# Fitting a helical minibinder to an ArsR family regulator

We begin with a 68-residue minibinder that lays two of its helices against its target, a DNA-binding transcriptional regulator of the ArsR family from Breznakia. All the structures and outcomes we discuss are computed, not measured.

The target: MENRKADECQHTQFQRVDELDAVEAEELAIFFKMYADATRLKILHVLFKGEMCVQCIADELEMSQSAISHQLAILKRNRIIKSRRDKKNMFYSLDDRHIELIFNAAYEHMKE

The starting binder: SSEHREDLMEFAKALASEMRKNGLAVSAEDRALLVELLTEENGGDREKAERQADAIIEKLRREIRESQ

Structure prediction before any mutation:
Amino acid sequence: MENRKADECQHTQFQRVDELDAVEAEELAIFFKMYADATRLKILHVLFKGEMCVQCIADELEMSQSAISHQLAILKRNRIIKSRRDKKNMFYSLDDRHIELIFNAAYEHMKE
Amino acid sequence: SSEHREDLMEFAKALASEMRKNGLAVSAEDRALLVELLTEENGGDREKAERQADAIIEKLRREIRESQ
């Protein structure tokens, strides 16, 4: 009974994966491949502050809009980012908070 | 798919923006990126994708000239 309070104090918790089948392993590998590119990591980092259009991302990273647009298409198809249309403009944001959490966990590990 | 077409449209807008800055020139690198997106849309048919890429680039050149 004393362990109930410890179970409820969950400021940063990671659910242990009990079983990982072959399909899940392959899907997870594809997910991590999206982080294995310096340009894509820079795009994700820029998006930490909120949604942005292609022009703003390209300006921030000092890259061409076509190069950024191509990378955004890759990230979007792999559910790393999402898009929202507002009239003629497309805005991009991180798909959910897990994208940032994974980035930060990896960065902290690398930094130590 | 409608998602792939949306990505192509956004790339075309980005490409047009670069073309306005560069005198309608399209780099080999940008053409290659467009071919990549079109190859995926065409189920891997690269030859068709290259024809479509050249047609899109020419269409963009025409549209930019008409707007100036």
């Amino acid at each position: 009974m004393e362990n109930r309070k410890a179970d409820e104090c969950q400021h940063t918790q990671f659910q242990r994966v009990d079983e990982l089948d072959a399909v899940e392993a392959e899907e997870l590998a594809i997910f991590f491949k999206m982080y294995a590119d310096a340009t894509r990591l820079k795009i994700l980092h820029v998006l930490f502050k909120g949604e942005m259009c292609v022009q703003c991302i390209a300006d921030e990273l000092e890259m061409s809009q076509s190069a950024i647009s191509h990378q955004l298409a890759i990230l979007k198809r792999n559910r790393i980012i999402k898009s929202r249309r507002d009239k003629k403009n497309m805005f991009y944001s991180l798909d959910d908070r897990h994208i940032e959490l994974i980035f930060n966990a990896a960065y902290e590990h690398m930094k130590e | 798919s409608s998602e792939h077409r949306e990505d192509l449209m956004e790339f075309a807008k980005a490409l047009a923006s670069e073309m306005r800055k560069n005198g309608l020139a399209v780099s080999a690198e940008d053409r290659a990126l467009l071919v990549e997106l079109l190859t995926e849309e065409n189920g891997g048919d690269r030859e068709k994708a290259e024809r479509q890429a050249d047609a899109i680039i020419e269409k963009l050149r025409r549209e930019i000239r008409e707007s100036q």

The binder's first helix supplies most of the interface. At one end, its acidic E6, D7 and E10 form salt bridges with a basic patch made of target K76 and R85. In the middle, binder F11 rests against target S66 and H70, and farther along, binder A14, S17 and E18 gather around target Q65. From the second helix, D30 hydrogen-bonds to target S66, residues L33, E36 and L37 meet target H70, and E40 pairs with target R77.

Each round makes one or two substitutions in the best design so far. A residue belongs to the binder unless I say it is the target's.

## The target helix around Q65 and H70

Round 1 is F11E+S17L, and for this variant the predicted affinity declines sharply. Beforehand, F11 lies against target S66 and H70, and S17 hydrogen-bonds to target Q65. Afterward, the binder cannot be placed reliably. Trading an aromatic ring for a charge could be costly, as could the bulkier leucine, but this round cannot separate them.

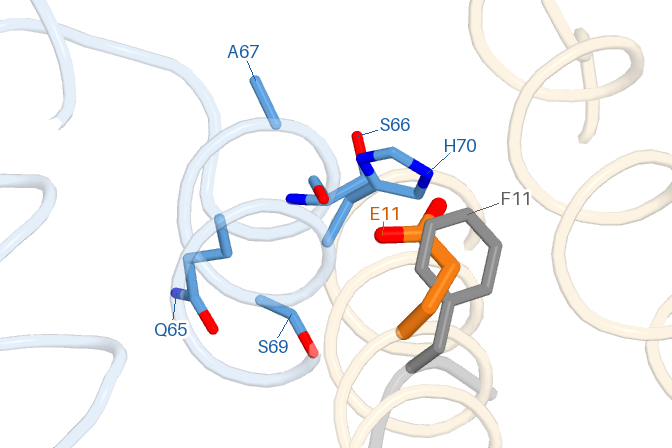
F11E is laid onto the earlier pose, with the old side chain gray, the new one orange, and target residues including S66, S69 and H70 blue. Each close-up shows one of several predicted models, with close polar atoms joined by dashes; some don't hold up in repeat predictions, and the text doesn't count them.

Round 2 brings L33T, and once it is in the sequence, the computed affinity is much higher. Leucine simply leans on target H70, whereas threonine keeps that contact and adds a hydrogen bond. A small hydroxyl-bearing side chain plausibly suits the polar imidazole ring better. The gain comes even though E36 and L37 lose their hold on target H70 and F11 loses a backbone hydrogen bond with target S69. We carry L33T forward.

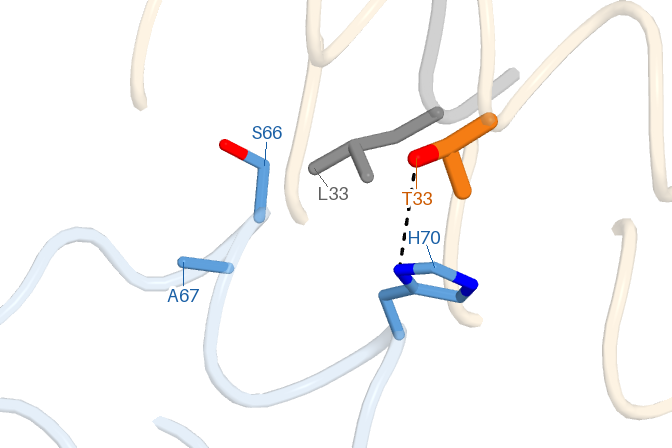
L33T is shown beside target S66, A67 and H70.

As for E6I+A14V, in round 3, the binder is predicted to hold the target far more loosely. Isoleucine cannot make the salt bridges that E6 forms with target K76 and R85, and valine adds branching where A14 sits against target Q65 and S66. Either might explain why no dependable binding arrangement emerges.

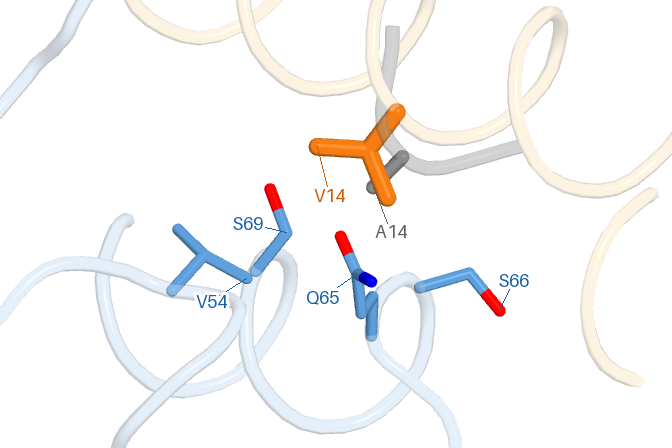
A14V is shown among target V54, Q65, S66 and S69.

Round 4 makes one change, A16G, and the modelled binding is about the same. Neither alanine nor glycine keeps up a contact with the target here. Next door, S17 loses its hydrogen bond to target Q65, which suggests that bond contributes little. The best design so far keeps its alanine.

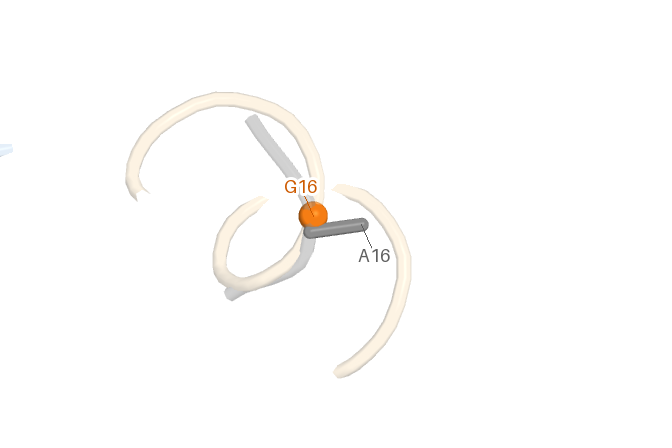
A16G is shown, with no target residue near enough to draw.

## The flanks at target R77 and Q65

With E36Q+E40I, in round 5, we can expect much less avid binding. Position 36 only grazes target H70, before and after. Position 40 goes from a salt bridge with target R77 to a glancing touch. The lost charge pair is the likelier cause, although the two substitutions arrive together.

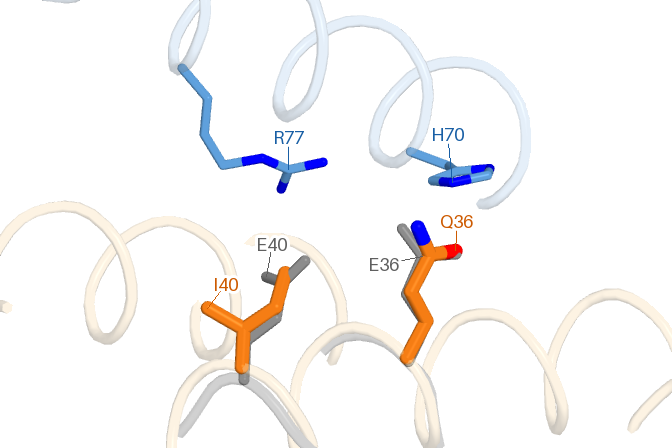
E36Q and E40I are shown with target H70 and R77.

Round 6 modifies the binder through K21E, and its predicted affinity falls steeply. K21 only brushes target Q65, yet with the charge reversed the binder has no trustworthy placement. So faint a contact does not explain so large a loss.

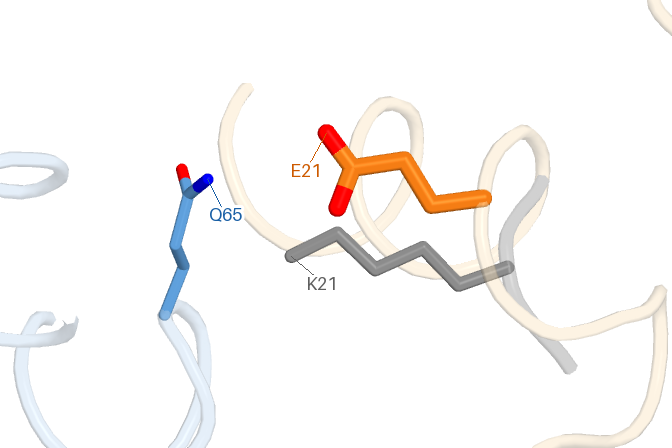
K21E is laid onto the earlier pose near target Q65.

For the A14V+L37I variant in round 7, computed affinity again declines heavily. A14 starts out nestled against target Q65 and S66, while L37 hardly reaches target R77, and the variant's position on the target is uncertain. Both variants containing A14V fare badly, which hints at limited room there, but each carries a second substitution.

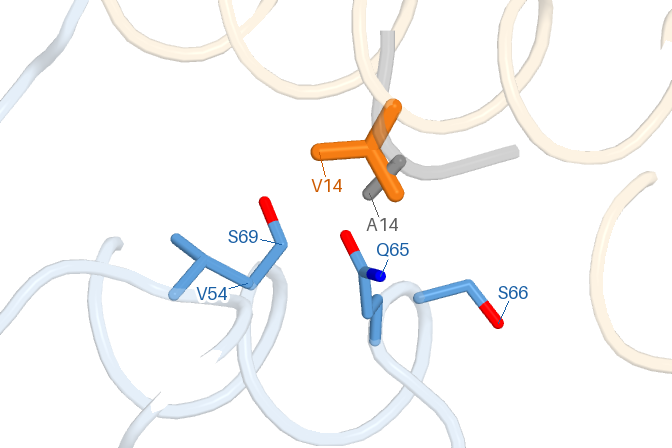
A14V is shown facing target V54, Q65, S66 and S69.

In round 8, once S17L alone is in the sequence, predicted affinity is far lower. Leucine cannot reproduce serine's side-chain hydrogen bond to target Q65, and the complex is no longer well defined. Since that bond disappears harmlessly in round 4, I would suspect leucine's bulk.

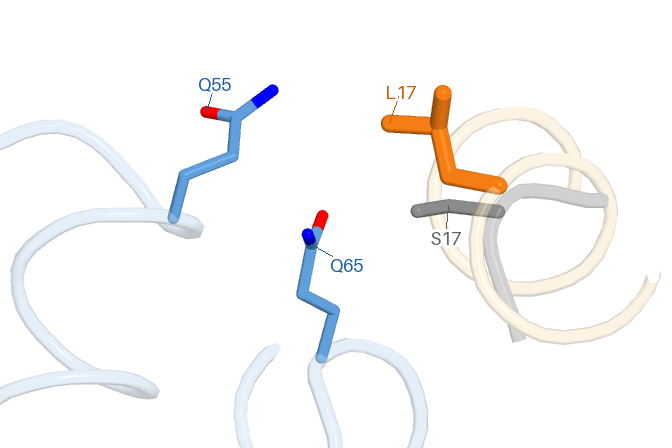
S17L is laid onto the earlier pose beside target Q55 and Q65.

## The basic patch and the middle of the interface

Turning to E6G in round 9, the modelled binder holds on much more loosely. Glutamate bridges target K76 and R85 and lies against target M90, while glycine maintains no contact at all. This isolates position 6 as important, probably for its charge and reach, though glycine may also weaken the helix.

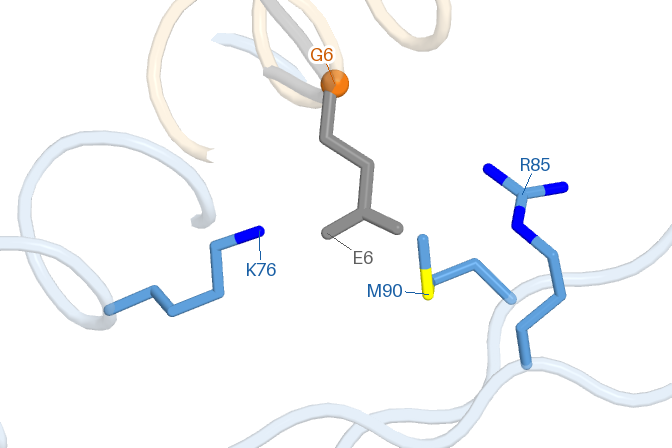
E6G is shown with target K76, R85 and M90.

The change in round 10 is F11S+E40D, and the predicted outcome is a large decline. Serine offers little of the surface that F11 presents to target S66 and H70. Aspartate keeps the charge of E40 but has less reach toward target R77. With no credible bound structure, we cannot say which shortening matters more.

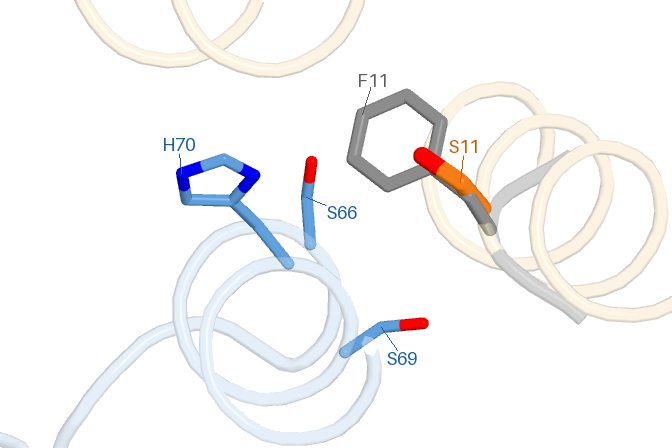
F11S is shown beside target S66, S69 and H70.

With E10A+T33I, in round 11, the binder is expected to bind far less avidly. Alanine gives up the salt bridge to target R85 and the contact with target M90, and only skims target S69 and Y92. Isoleucine still meets target H70, but without a hydrogen bond.

The effects spread: E6 also lets go of target R85, and H4 leaves target R77. New hydrogen bonds, from F11 to target S69 through the backbone and from K13 to target N89, apparently do not compensate.

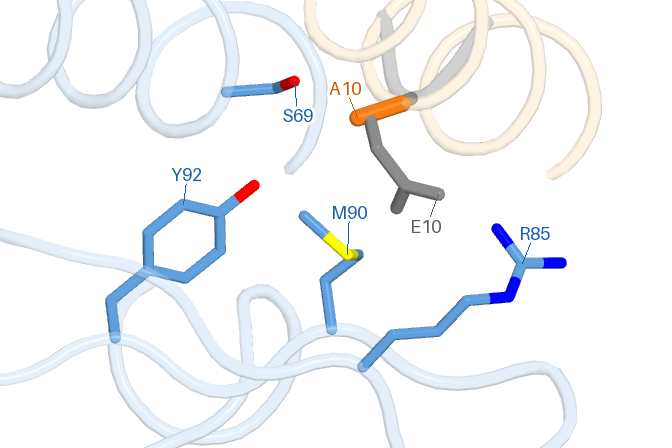
E10A is shown among target S69, R85, M90 and Y92.

## The start of the target helix, S64 to S66

Round 12 alters the binder through H4E+E18Q, and computed affinity falls a long way. Glutamine preserves what E18 does, touching target S64 and hydrogen-bonding to the backbone of target Q65. At position 4, glutamate loses most of histidine's contact with target R77 and forms no salt bridge in return. That loss, or the missing charge at 18, could contribute, but the contacts leave the cause open.

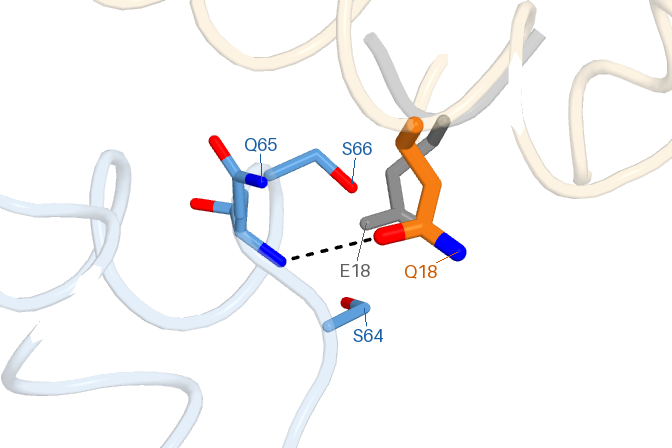
E18Q is shown with target S64, Q65 and S66.

For S17A+D54P, in round 13, the predicted affinity improves. Alanine drops the hydrogen bond to target Q65 and keeps only a light touch, consistent with position 17 needing smallness more than polarity. Position 54, in the third helix, has no lasting target contact as either residue. Elsewhere, E36 regains its hydrogen bond to target H70 as F11 loses contact with that histidine. We cannot divide the credit, and both substitutions join L33T.

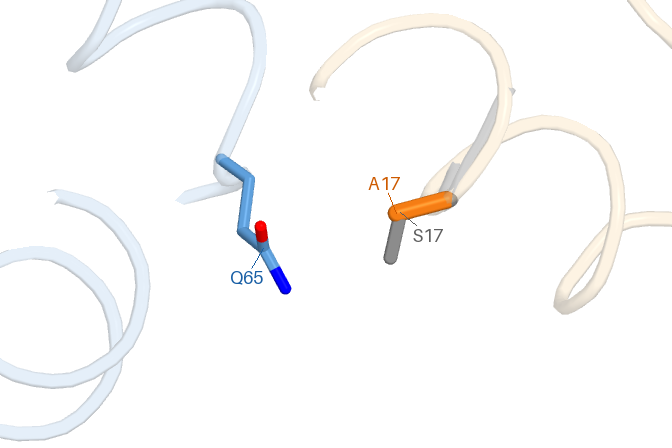
S17A is shown next to target Q65.

Round 14 tries E18D, and once it is in place, modelled affinity is essentially unchanged. Aspartate retains the contact with target S64 and the bond to the backbone of target Q65. It also settles against that glutamine and hydrogen-bonds to both the backbone and side chain of target S66. Richer contacts bring no clear gain here, so the best design so far keeps E18.

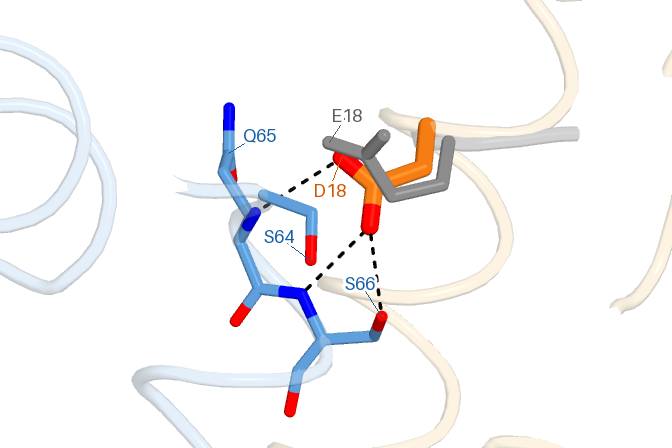
E18D is shown beside target S64, Q65 and S66.

As for A16G+E18D together, in round 15, the binder is predicted to grip more tightly. Position 16 still stays clear of the target, D18 makes the same extended network as in round 14, and D7 gains contact with target R77. A short carboxylate is well suited to the start of a helix, where backbone amides are exposed.

Notice that each substitution is neutral alone, although A16G is tested alone only on an earlier design. Perhaps glycine lets the binder's helix adjust around the aspartate, but the contacts do not establish that. We carry both forward.

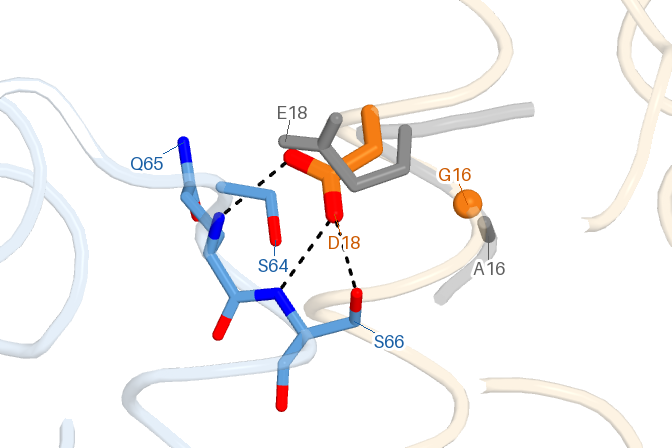
A16G and E18D are shown with target S64, Q65 and S66.

Round 16 introduces K13V+A14Y, and the computed result is a severe decline. K13 normally hydrogen-bonds to the backbone of target K88, which a valine side chain cannot do. Tyrosine puts a large ring where A14 fits against target Q65. The variant finds no convincing seat, and crowding at 14 would fit the valine results, though again it is not isolated.

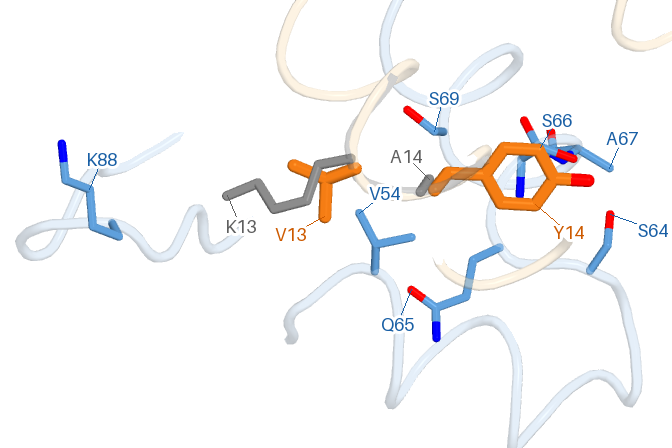
K13V and A14Y are laid onto the earlier pose, near target residues including V54, Q65, S66 and K88.

## Along the target helix, S66 to R77

With L37E, in round 17, the prediction is for much less avid binding. Leucine scarcely meets target R77, whereas glutamate forms a salt bridge with it and a hydrogen bond with target H70. E3 also gains contact with target K76. These additions do not explain the loss. Possibly leucine supports the binder's own fold, or another acid beside E36 and E40 is unfavorable.

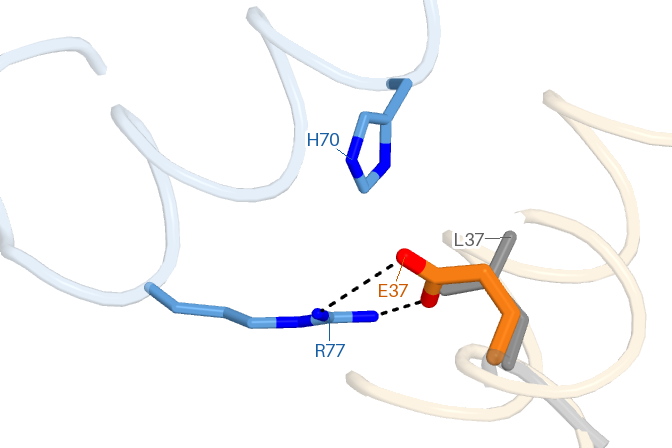
L37E is shown with target H70 and R77.

Round 18 modifies the binder through D7L+E36R, and predicted affinity falls markedly. Leucine lies against target A73 and K76 but cannot keep the salt bridges from D7 to target K76 and R77. Arginine loses the hydrogen bond from E36 to target H70. Both substitutions make the binder less negative opposite a basic surface, which plausibly accounts for their joint cost.

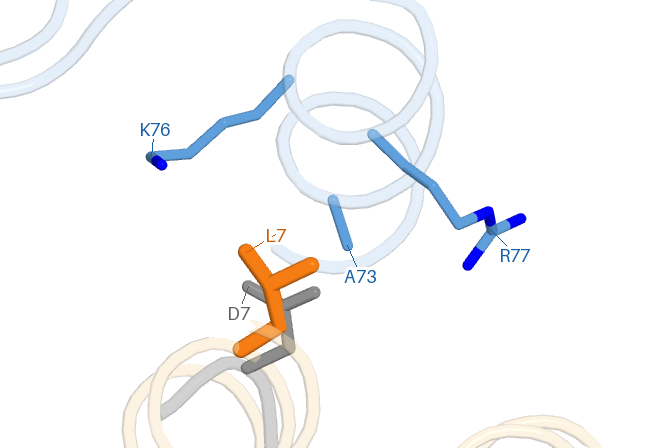
D7L is shown among target A73, K76 and R77.

For the F11M variant in round 19, the modelled affinity declines. Both side chains rest against target S66, so the contacts do not distinguish them. The rigid ring may fill this space better than flexible methionine does, and F11 stays.

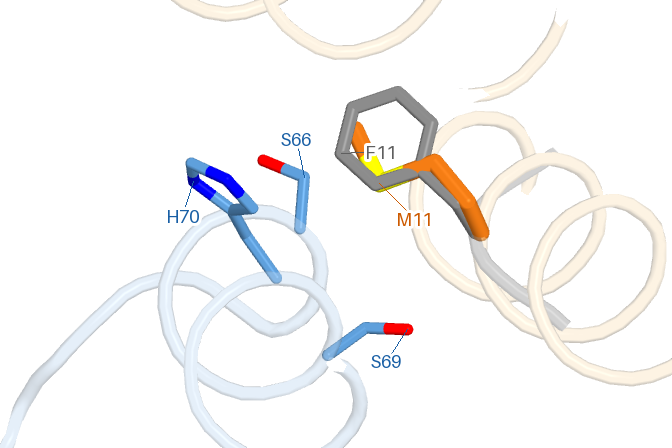
F11M is shown beside target S66, S69 and H70.

## The whole interface

The best design overall comes from round 15 and carries L33T+A16G+S17A+E18D+D54P. Its interface is confidently modelled, and it is predicted to bind far better than the starting design.

Its sequence: SSEHREDLMEFAKALGADMRKNGLAVSAEDRATLVELLTEENGGDREKAERQAPAIIEKLRREIRESQ

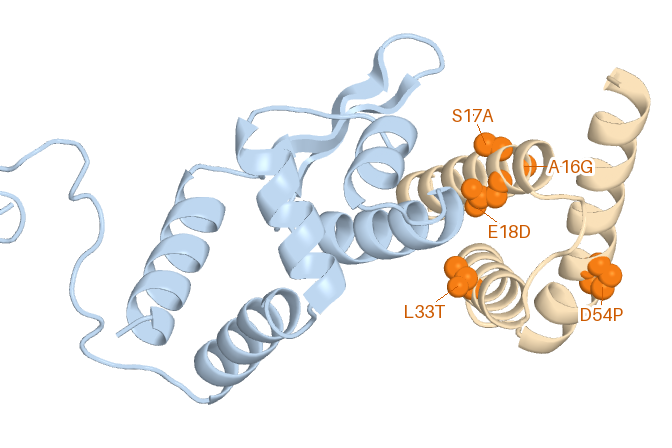
The final complex shows the target in pale blue and the binder in pale orange, with side chains that differ from the start as orange spheres.

So what does this target want? First, the predictions favor acids facing its basic patch: E6, D7, E10 and E40 opposite target K76, R77 and R85. The evidence is cleanest for E6, since the others change only in pairs.

Second, they favor compact side chains near target S64 to S66. That means alanine at 14 and 17, and aspartate at 18 when accompanied by glycine at 16. An aromatic F11 and a hydrogen-bonding D30 meet target S66, while the long K13 reaches the backbone of target K88.

Third, they favor small or polar partners for target H70. Threonine at 33 gives the clearest gain, although in the final model it touches the histidine without its earlier hydrogen bond, and E36 supplies one instead.

The predictions argue against stripping away the interface acids, adding bulk at 17 and probably 14, and replacing the ring at 11. They also disfavor glutamate at 21 or 37, so even against this basic surface, negative charge is predicted to help only where it fits.